Student: The target is the replication initiation protein from Gracilibacillus.

Target sequence: MRYLDTHEWELASRFLFMSMALRVIKHDLAQLQQNMPFKINEPYITLLKQIEKKATIERRELQKQLYKEKIQVTTLEKKESFTTYLFTCKGKEEKRNYFNPAIRKKVELILNEWILKESESMNKPEKRKAPVLPRQA

Starting minibinder: SEEEEDIDRIYQMLDNLRSIKDVLNSPNPHKYLAFEGEEEEDEGDGEEGRKKRKKRAKRLLRRMKRKLKKKVRKFIKSKGLEKYLPLIDQ

Folding the sequences together gives this model.
């Protein structure tokens, strides 16, 4: 049996992969702003900035929940094909080894989720603010 | 306990088998592997190049799946936990 229950596990894994997705967005945004690789760059920069803003808020809320439930995630080892993370919950520890291509796929799914949400937000007339996540895991 | 740790390790290995299968069954598994631009240039950017990268990626993933399956079986047998062997093929 794993030491984290289903709720704790879903919360920690969402935070882990969302944090990676946010790092990807920040990196890509910096590249776009520095290199200006296209003839028209601003729509892509604006899109990524909006995604970064909302993803930062969601990550912050997840971080609060992890802190409240005393969950921590840290990277122990990163190899070519697998990466090992340490999950700590209320003094108990659990190591998880992930296949790196599967991590990339999980990160891509989160990015796609954010792009869909941003597209839906742009199609709605002037909502005052987006609802604060999280919801049921 | 030492047995609980072994069982947890078995389930983690099974999760990794599932992860390899999920990537293998995705539409474009090659995009999740670290195949760089030089290989892309040699294989081309058109449909033929994409097919070659996809075929190579599937071959590598199947090999990794087979190797992991063998490793899990060996670990299970070495610990006397043979009742978990059927989970490998589920």

Tutor: Every structure and binding outcome here is predicted by computation, not measured.

Student: Assess whether Tyr32Phe in the binder damages binding to the target.

Tutor: It does; predicted binding suffers. This loop residue keeps its ring and loses its hydroxyl. Neither version has a reliable placement on the target, so contacts cannot explain the loss. The starting design remains the incumbent.

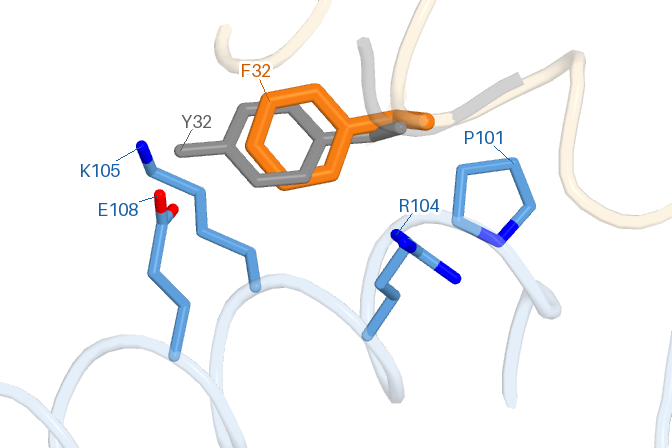
Tyr32Phe, with the old side chain gray, the new one orange, and target Pro101, Arg104, Lys105 and Glu108 blue. The close-ups each come from a single predicted structure, whose polar contacts are dashed; the text goes by what most predictions agree on, which may be fewer bonds.

Student: Might the variant with Tyr11Glu and Leu61Val be expected to bind more poorly?

Tutor: No; predicted binding is similar. Helix 1 trades a ring for an acid, and helix 2 gets a smaller hydrophobic side chain. The binder's position is still uncertain, and neither substitution is kept.

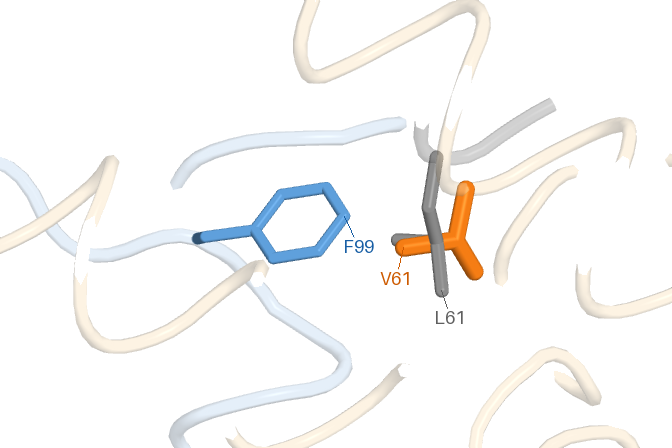
Leu61Val with target Phe99.

Student: Does combining Tyr11Arg, Ser19Trp and Tyr32Phe improve binding, or is it a liability?

Tutor: It's a predicted liability. Helix 1 gains a positive charge and a bulky ring, with no dependable contacts to interpret. Tyr32Phe is unfavorable alone, so the other two need not be responsible. The incumbent stays.

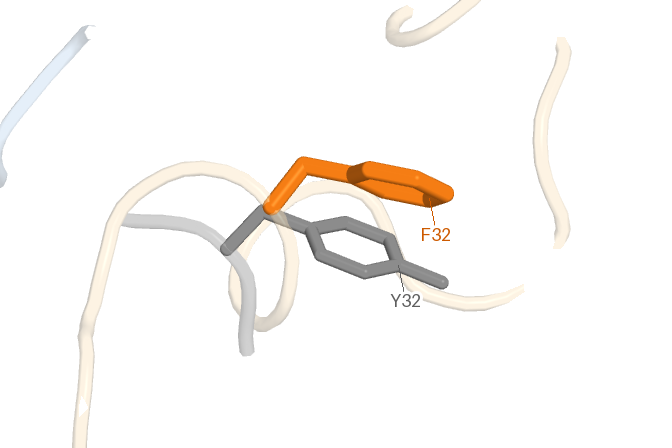
Tyr32Phe, with the old binder laid onto the new pose and no target residue near enough to draw.

Student: Assess whether Asn16Arg with Glu40Asp damages binding.

Tutor: It does; modelled binding weakens, and the pair is dropped. One puts a long, positive side chain on helix 1, and the other shortens a loop acid. Without a settled complex, the cause is unclear.

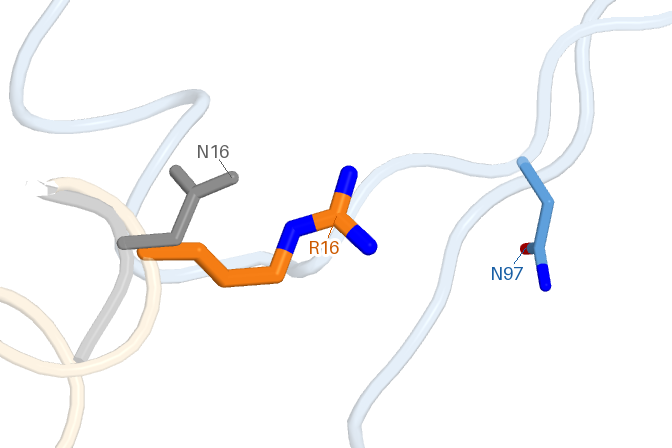
Asn16Arg with target Asn97, the old binder laid onto the new pose.

Student: Might Asp8Tyr with Asn16Met bind more poorly?

Tutor: No; it is predicted to bind better, and helix 1 now has a defined place on the target. Tyr8 rests against target Tyr3 and Glu94, hydrogen bonding to the latter. Met16 nestles among target Phe82, Asn97, Tyr98 and Phe99. Flexible, nonpolar methionine plausibly suits that aromatic patch better than asparagine, though this trial cannot divide the credit. Both substitutions enter the incumbent.

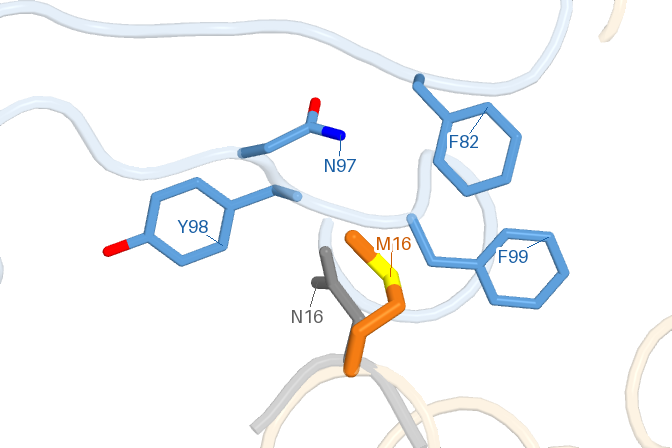
Asn16Met with target Phe82, Asn97, Tyr98 and Phe99.

Student: Do Met16Phe, Val23Tyr and Leu61Lys improve binding, or are they a liability?

Tutor: They're a large predicted liability, leaving no reliable placement. In the incumbent, Met16 occupies the aromatic patch, Val23 meets target Pro101 and Ala102, and Leu61 reaches target Phe99 from helix 2. The new rings may crowd the fit, or lysine may bring charge against a nonpolar surface. None is kept.

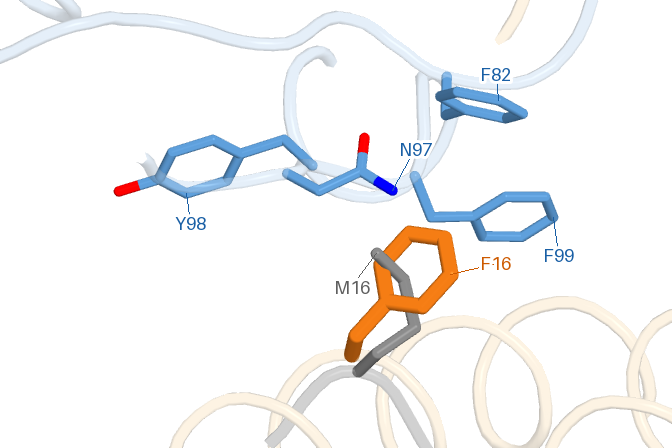
Met16Phe with target Phe82, Asn97, Tyr98 and Phe99.

Student: Assess whether Gln12Trp, Tyr32Met and Glu36Asp damage binding.

Tutor: They do; predicted binding suffers badly and the complex becomes uncertain, so the incumbent stands. Gln12 in helix 1 and Glu36 in the loop only graze the target. Tyr32, however, lies against target Pro101, Arg104, Lys105 and Glu108, with a backbone hydrogen bond to Arg104 and another hydrogen bond to Glu108. Losing its ring and hydroxyl is a likely cause, though not an isolated one.

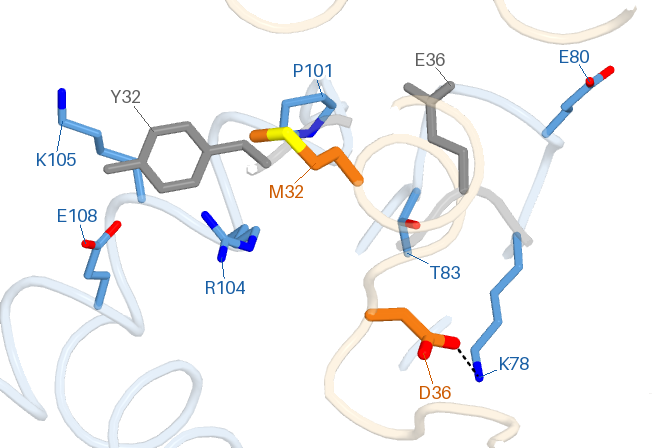
Tyr32Met and Glu36Asp with target Lys78, Glu80, Thr83, Pro101, Arg104, Lys105 and Glu108.

Student: Might Glu5Leu with Leu61Phe bind more poorly?

Tutor: Yes, far poorer binding is expected, with no dependable docking. Glu5, early in helix 1, only brushes target Met1 and Tyr3, while Leu61 presses on target Phe99. Phenylalanine is still hydrophobic, so if position 61 is responsible, shape probably matters too. Both are discarded.

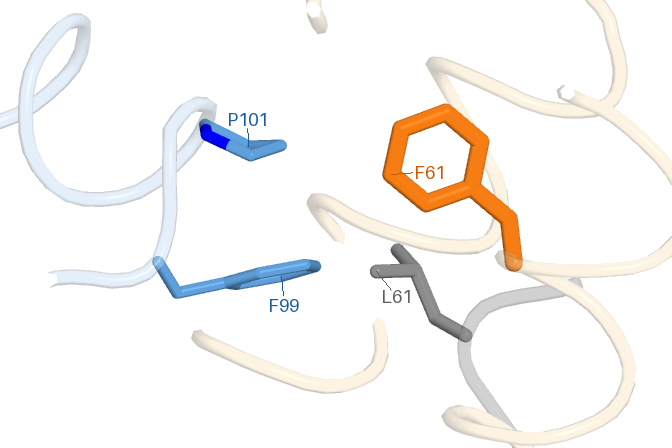
Leu61Phe with target Phe99 and Pro101.

Student: Do Leu24Asp, Pro27Glu and Asn28Glu improve binding, or are they a liability?

Tutor: They improve predicted binding, and all three join the incumbent. These positions in helix 1 and the following loop make no lasting target contact before or after, but the binder shifts. Tyr8 trades its hydrogen bond to target Glu94 for one to the backbone of target Lys95. Ser19 gains one to the backbone of target Phe99, Ile20 meets target Phe82, and Met16 leaves target Tyr98 and Phe99. The benefit of the added acids seems indirect.

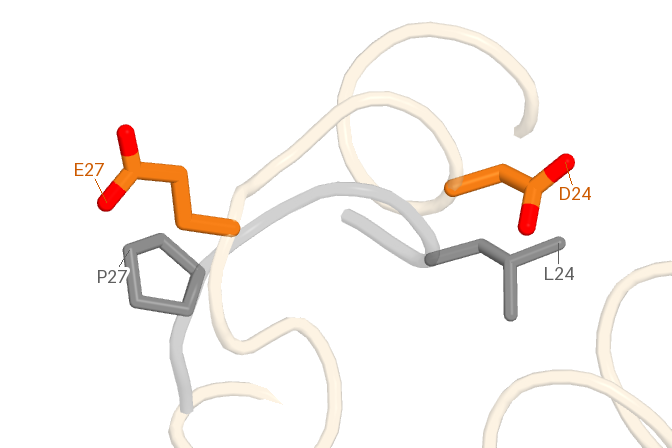
Leu24Asp and Pro27Glu, with no target residue near enough to draw.

Student: Assess whether Asp22Arg, Tyr32Leu and Met64Leu damage binding.

Tutor: They do; computed binding falls sharply, and no clear arrangement remains. Asp22 in helix 1 forms a salt bridge with target Lys105, which arginine would tend to repel. Leucine lacks Tyr32's ring and hydroxyl, and Met64Leu reshapes a helix 2 contact with target Phe99. Any of these could contribute, and the incumbent holds.

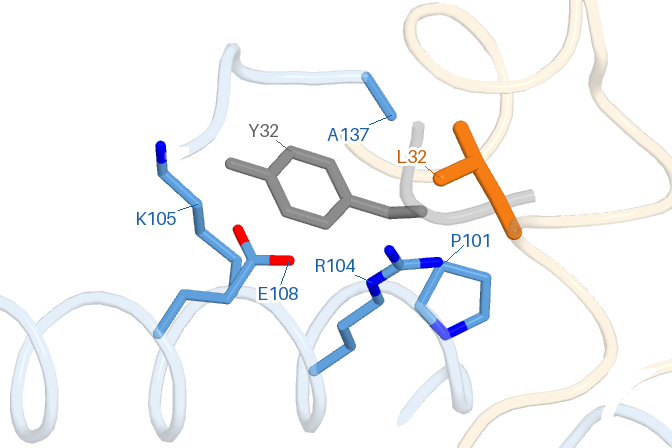
Tyr32Leu with target Pro101, Arg104, Lys105, Glu108 and Ala137.

Student: Might the Leu33Arg variant be expected to bind more poorly?

Tutor: Yes, much poorer binding is expected. In the loop, Leu33 lies against target Phe99 and Pro101, whereas the arginine variant has no trustworthy placement. This single substitution suggests that those nonpolar rings accommodate a long, charged neighbor badly. Leucine stays.

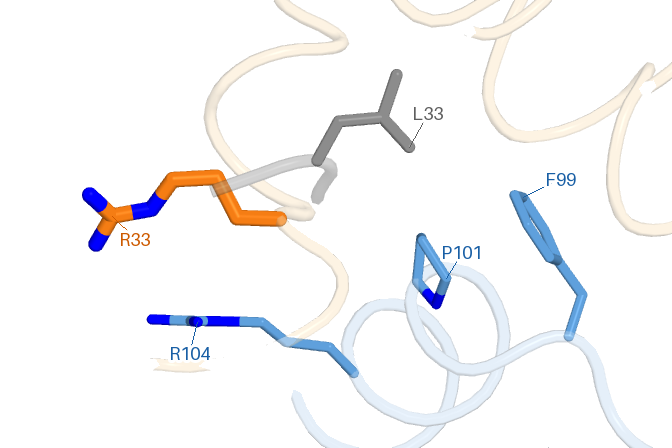
Leu33Arg with target Phe99, Pro101 and Arg104.

Student: Does Met16Tyr with Ile20Leu improve binding, or is it a liability?

Tutor: It's a severe predicted liability, and the docking becomes unreliable. Met16 touches target Phe82 and Asn97, while Ile20, a helical turn along, touches target Phe82 and Phe99. A rigid ring at 16 may fit poorly, as suspected with phenylalanine, but altered branching at 20 could also matter. Neither is kept.

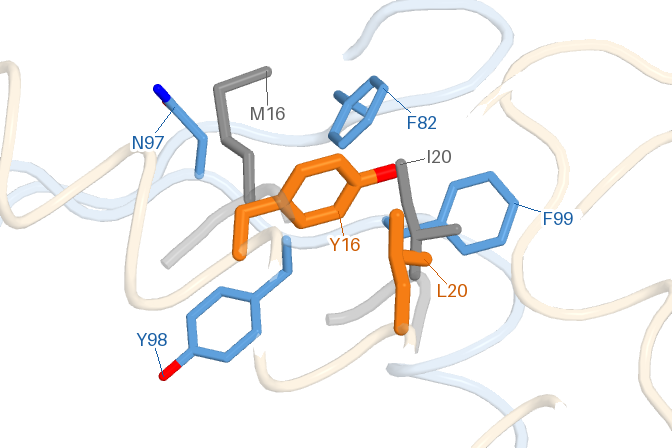
Met16Tyr and Ile20Leu laid onto the earlier design's pose, with target Phe82, Asn97, Tyr98 and Phe99.

Student: Assess whether Ser26Tyr damages binding.

Tutor: It does; predicted binding suffers greatly. Ser26 in the loop hydrogen bonds to target Lys105, and with tyrosine the binder finds no definite position. Tyrosine also has a hydroxyl, but its ring probably holds it too far out or crowds the site. Serine stays.

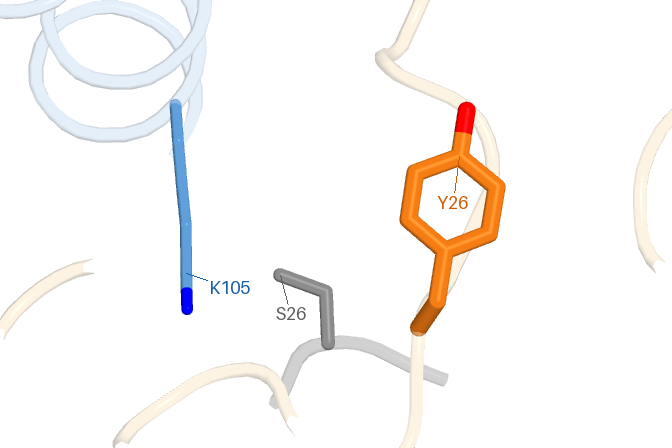
Ser26Tyr laid onto the earlier design's pose, with target Lys105.

Student: Might Arg18Tyr, Lys31Asn and Tyr32His together bind more poorly?

Tutor: Yes, far weaker binding is predicted, without a settled complex. Arg18 in helix 1 has no consistent target partner. Lys31 in the loop forms a salt bridge with target Glu108, which neutral asparagine cannot, and histidine may fall short of Tyr32's hydrogen bond to the same acid. Disturbing both could explain the loss. The incumbent is unchanged.

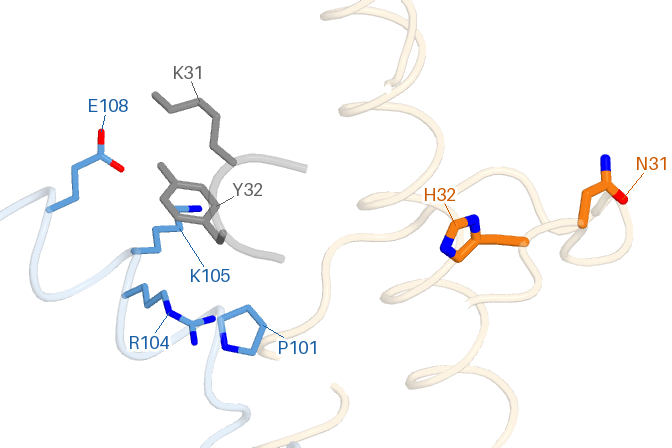
Tyr32His and Lys31Asn laid onto the earlier design's pose, with target Pro101, Arg104, Lys105 and Glu108.

Student: Does Tyr8Asp improve binding, or is it a liability?

Tutor: It improves predicted binding, so the incumbent takes back its original aspartate. Tyr8's packing against target Tyr3 and Glu94 goes, along with its hydrogen bond to target Lys95, and Asp8 only skims target Met1 and Arg2. Yet other helix 1 residues gain packing: Ile7 against target Met1, Tyr11 against target Arg2, and Asp15 against target Asn97. The smaller residue may let its neighbors settle in. This hints that Met16 drives the earlier paired gain, although the surrounding design now differs.

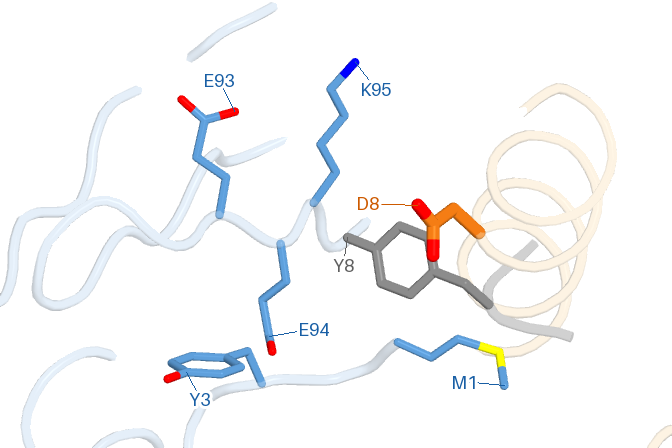
Tyr8Asp with target Met1, Tyr3, Glu93, Glu94 and Lys95.

Student: Assess whether Tyr11Phe with Asp22Thr damages binding.

Tutor: It does; modelled binding drops steeply. Tyr11 leans on target Arg2, and Asp22 holds target Lys105 through packing, a backbone hydrogen bond and a salt bridge. Neither replacement keeps a stable contact. Ile7 also loses target Met1, Ile20 loses target Phe82, and Ser26 loses its bond to target Lys105. Removing the charge, the tyrosine hydroxyl or both seems to loosen the whole helix. The pair is dropped.

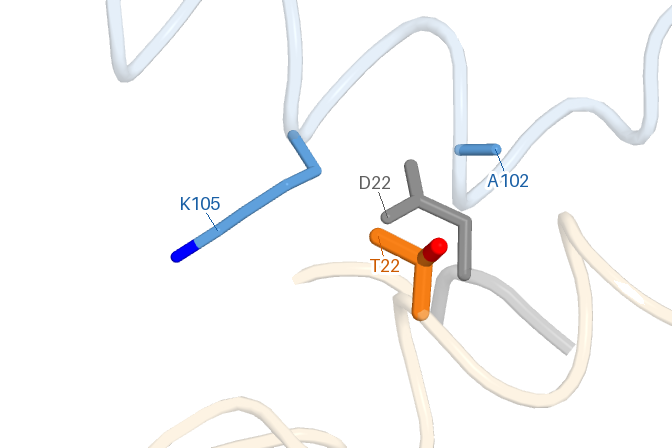
Asp22Thr with target Ala102 and Lys105.

Student: Might the Ile20His variant bind more poorly?

Tutor: Yes, much poorer binding is expected, and its position on the target becomes uncertain. Ile20 offers a branched hydrocarbon to target Phe82 and Phe99, and flat, polar histidine is probably a poor match for that spot. Isoleucine stays.

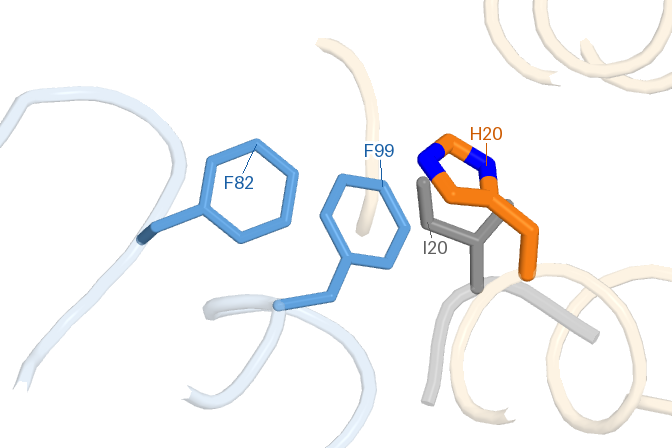
Ile20His laid onto the earlier design's pose, with target Phe82 and Phe99.

Student: Does Tyr11Glu with Asp15Leu improve binding, or is it a liability?

Tutor: It's a predicted liability. Glu11 fails to keep Tyr11's contact with target Arg2. Asp15 forms a salt bridge with that arginine and sits against target Arg96 and Asn97, whereas Leu15 merely grazes Asn97. Met16 also loses its backbone hydrogen bond with target Asn97, and Ser19 leaves target Tyr98. Gln12 gains a hydrogen bond to the backbone of target Lys95, and Glu36 a salt bridge with target Arg104, but these apparently do not compensate. The incumbent stands.

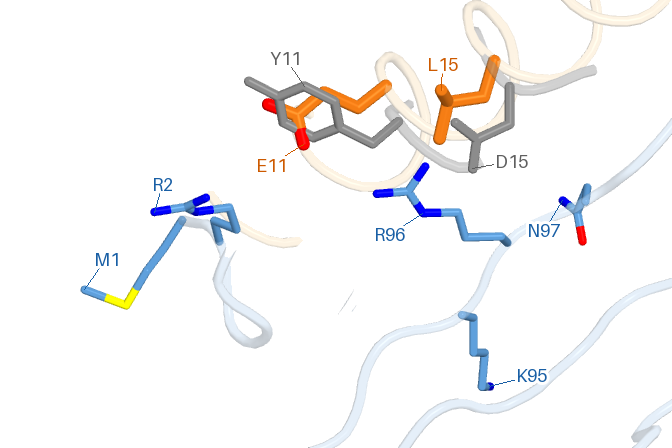
Asp15Leu and Tyr11Glu with target Met1, Arg2, Lys95, Arg96 and Asn97.

Student: Assess whether Gln12Val with Asp15Leu damages binding.

Tutor: It does; predicted binding suffers heavily, with no reliable placement, and neither is kept. Leucine again removes the charge that pairs with target Arg2. Valine may miss Gln12's packing against target Lys95, and it favors helices less. That could explain the larger loss, but neither substitution is tested alone.

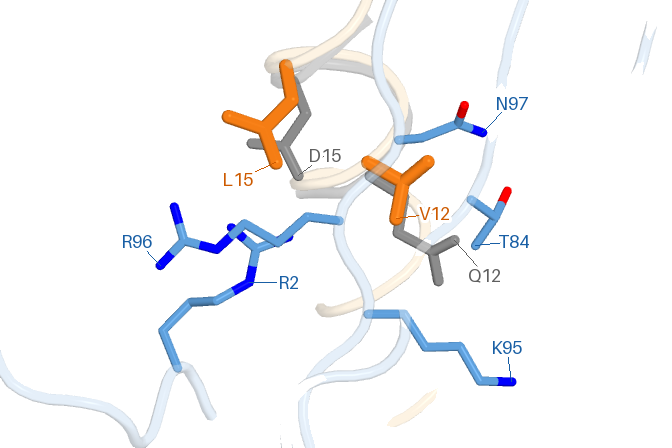
Asp15Leu and Gln12Val laid onto the earlier design's pose, with target Arg2, Thr84, Lys95, Arg96 and Asn97.

Student: Which design is best overall?

Tutor: The incumbent, carrying Asn16Met, Leu24Asp, Pro27Glu and Asn28Glu. It is predicted to bind far better than the start, through a confidently modelled interface.

Its sequence: SEEEEDIDRIYQMLDMLRSIKDVDNSEEPHKYLAFEGEEEEDEGDGEEGRKKRKKRAKRLLRRMKRKLKKKVRKFIKSKGLEKYLPLIDQ

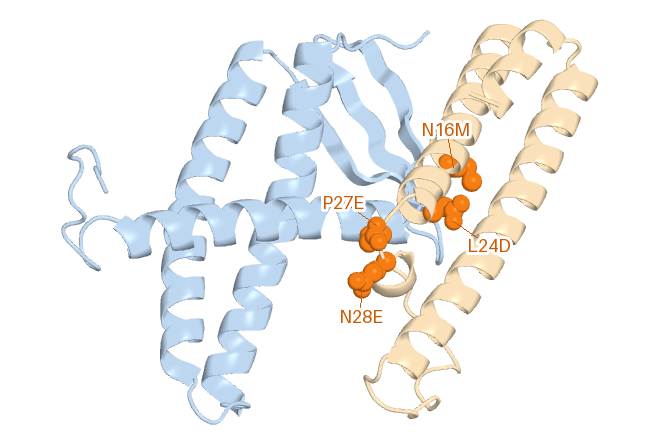
The whole final complex, with the target pale blue, the binder pale orange, and side chains that differ from the start as orange spheres.

Student: What does this target want from a binder?

Tutor: The predictions favor nonpolar, nonaromatic side chains over target Phe82, Phe99 and Pro101, supplied by binder Met16, Ile20, Val23, Leu33, Leu61 and Met64, with Ser19 hydrogen bonding to the target backbone. Around that center, they favor Asp15 and Tyr11 at target Arg2, Asp22 and a small Ser26 at target Lys105, and Tyr32 along the target helix at Glu108. Aspartate is preferred to tyrosine at binder position 8, and the acids at 24, 27 and 28 help as a group.

The clearest things to avoid, from single substitutions in the binder, are histidine at 20, tyrosine at 26, arginine at 33 and removing the hydroxyl at 32. Less directly, the combined trials argue against rings at 16, 23 and 61, and against losing the acids at 15 and 22.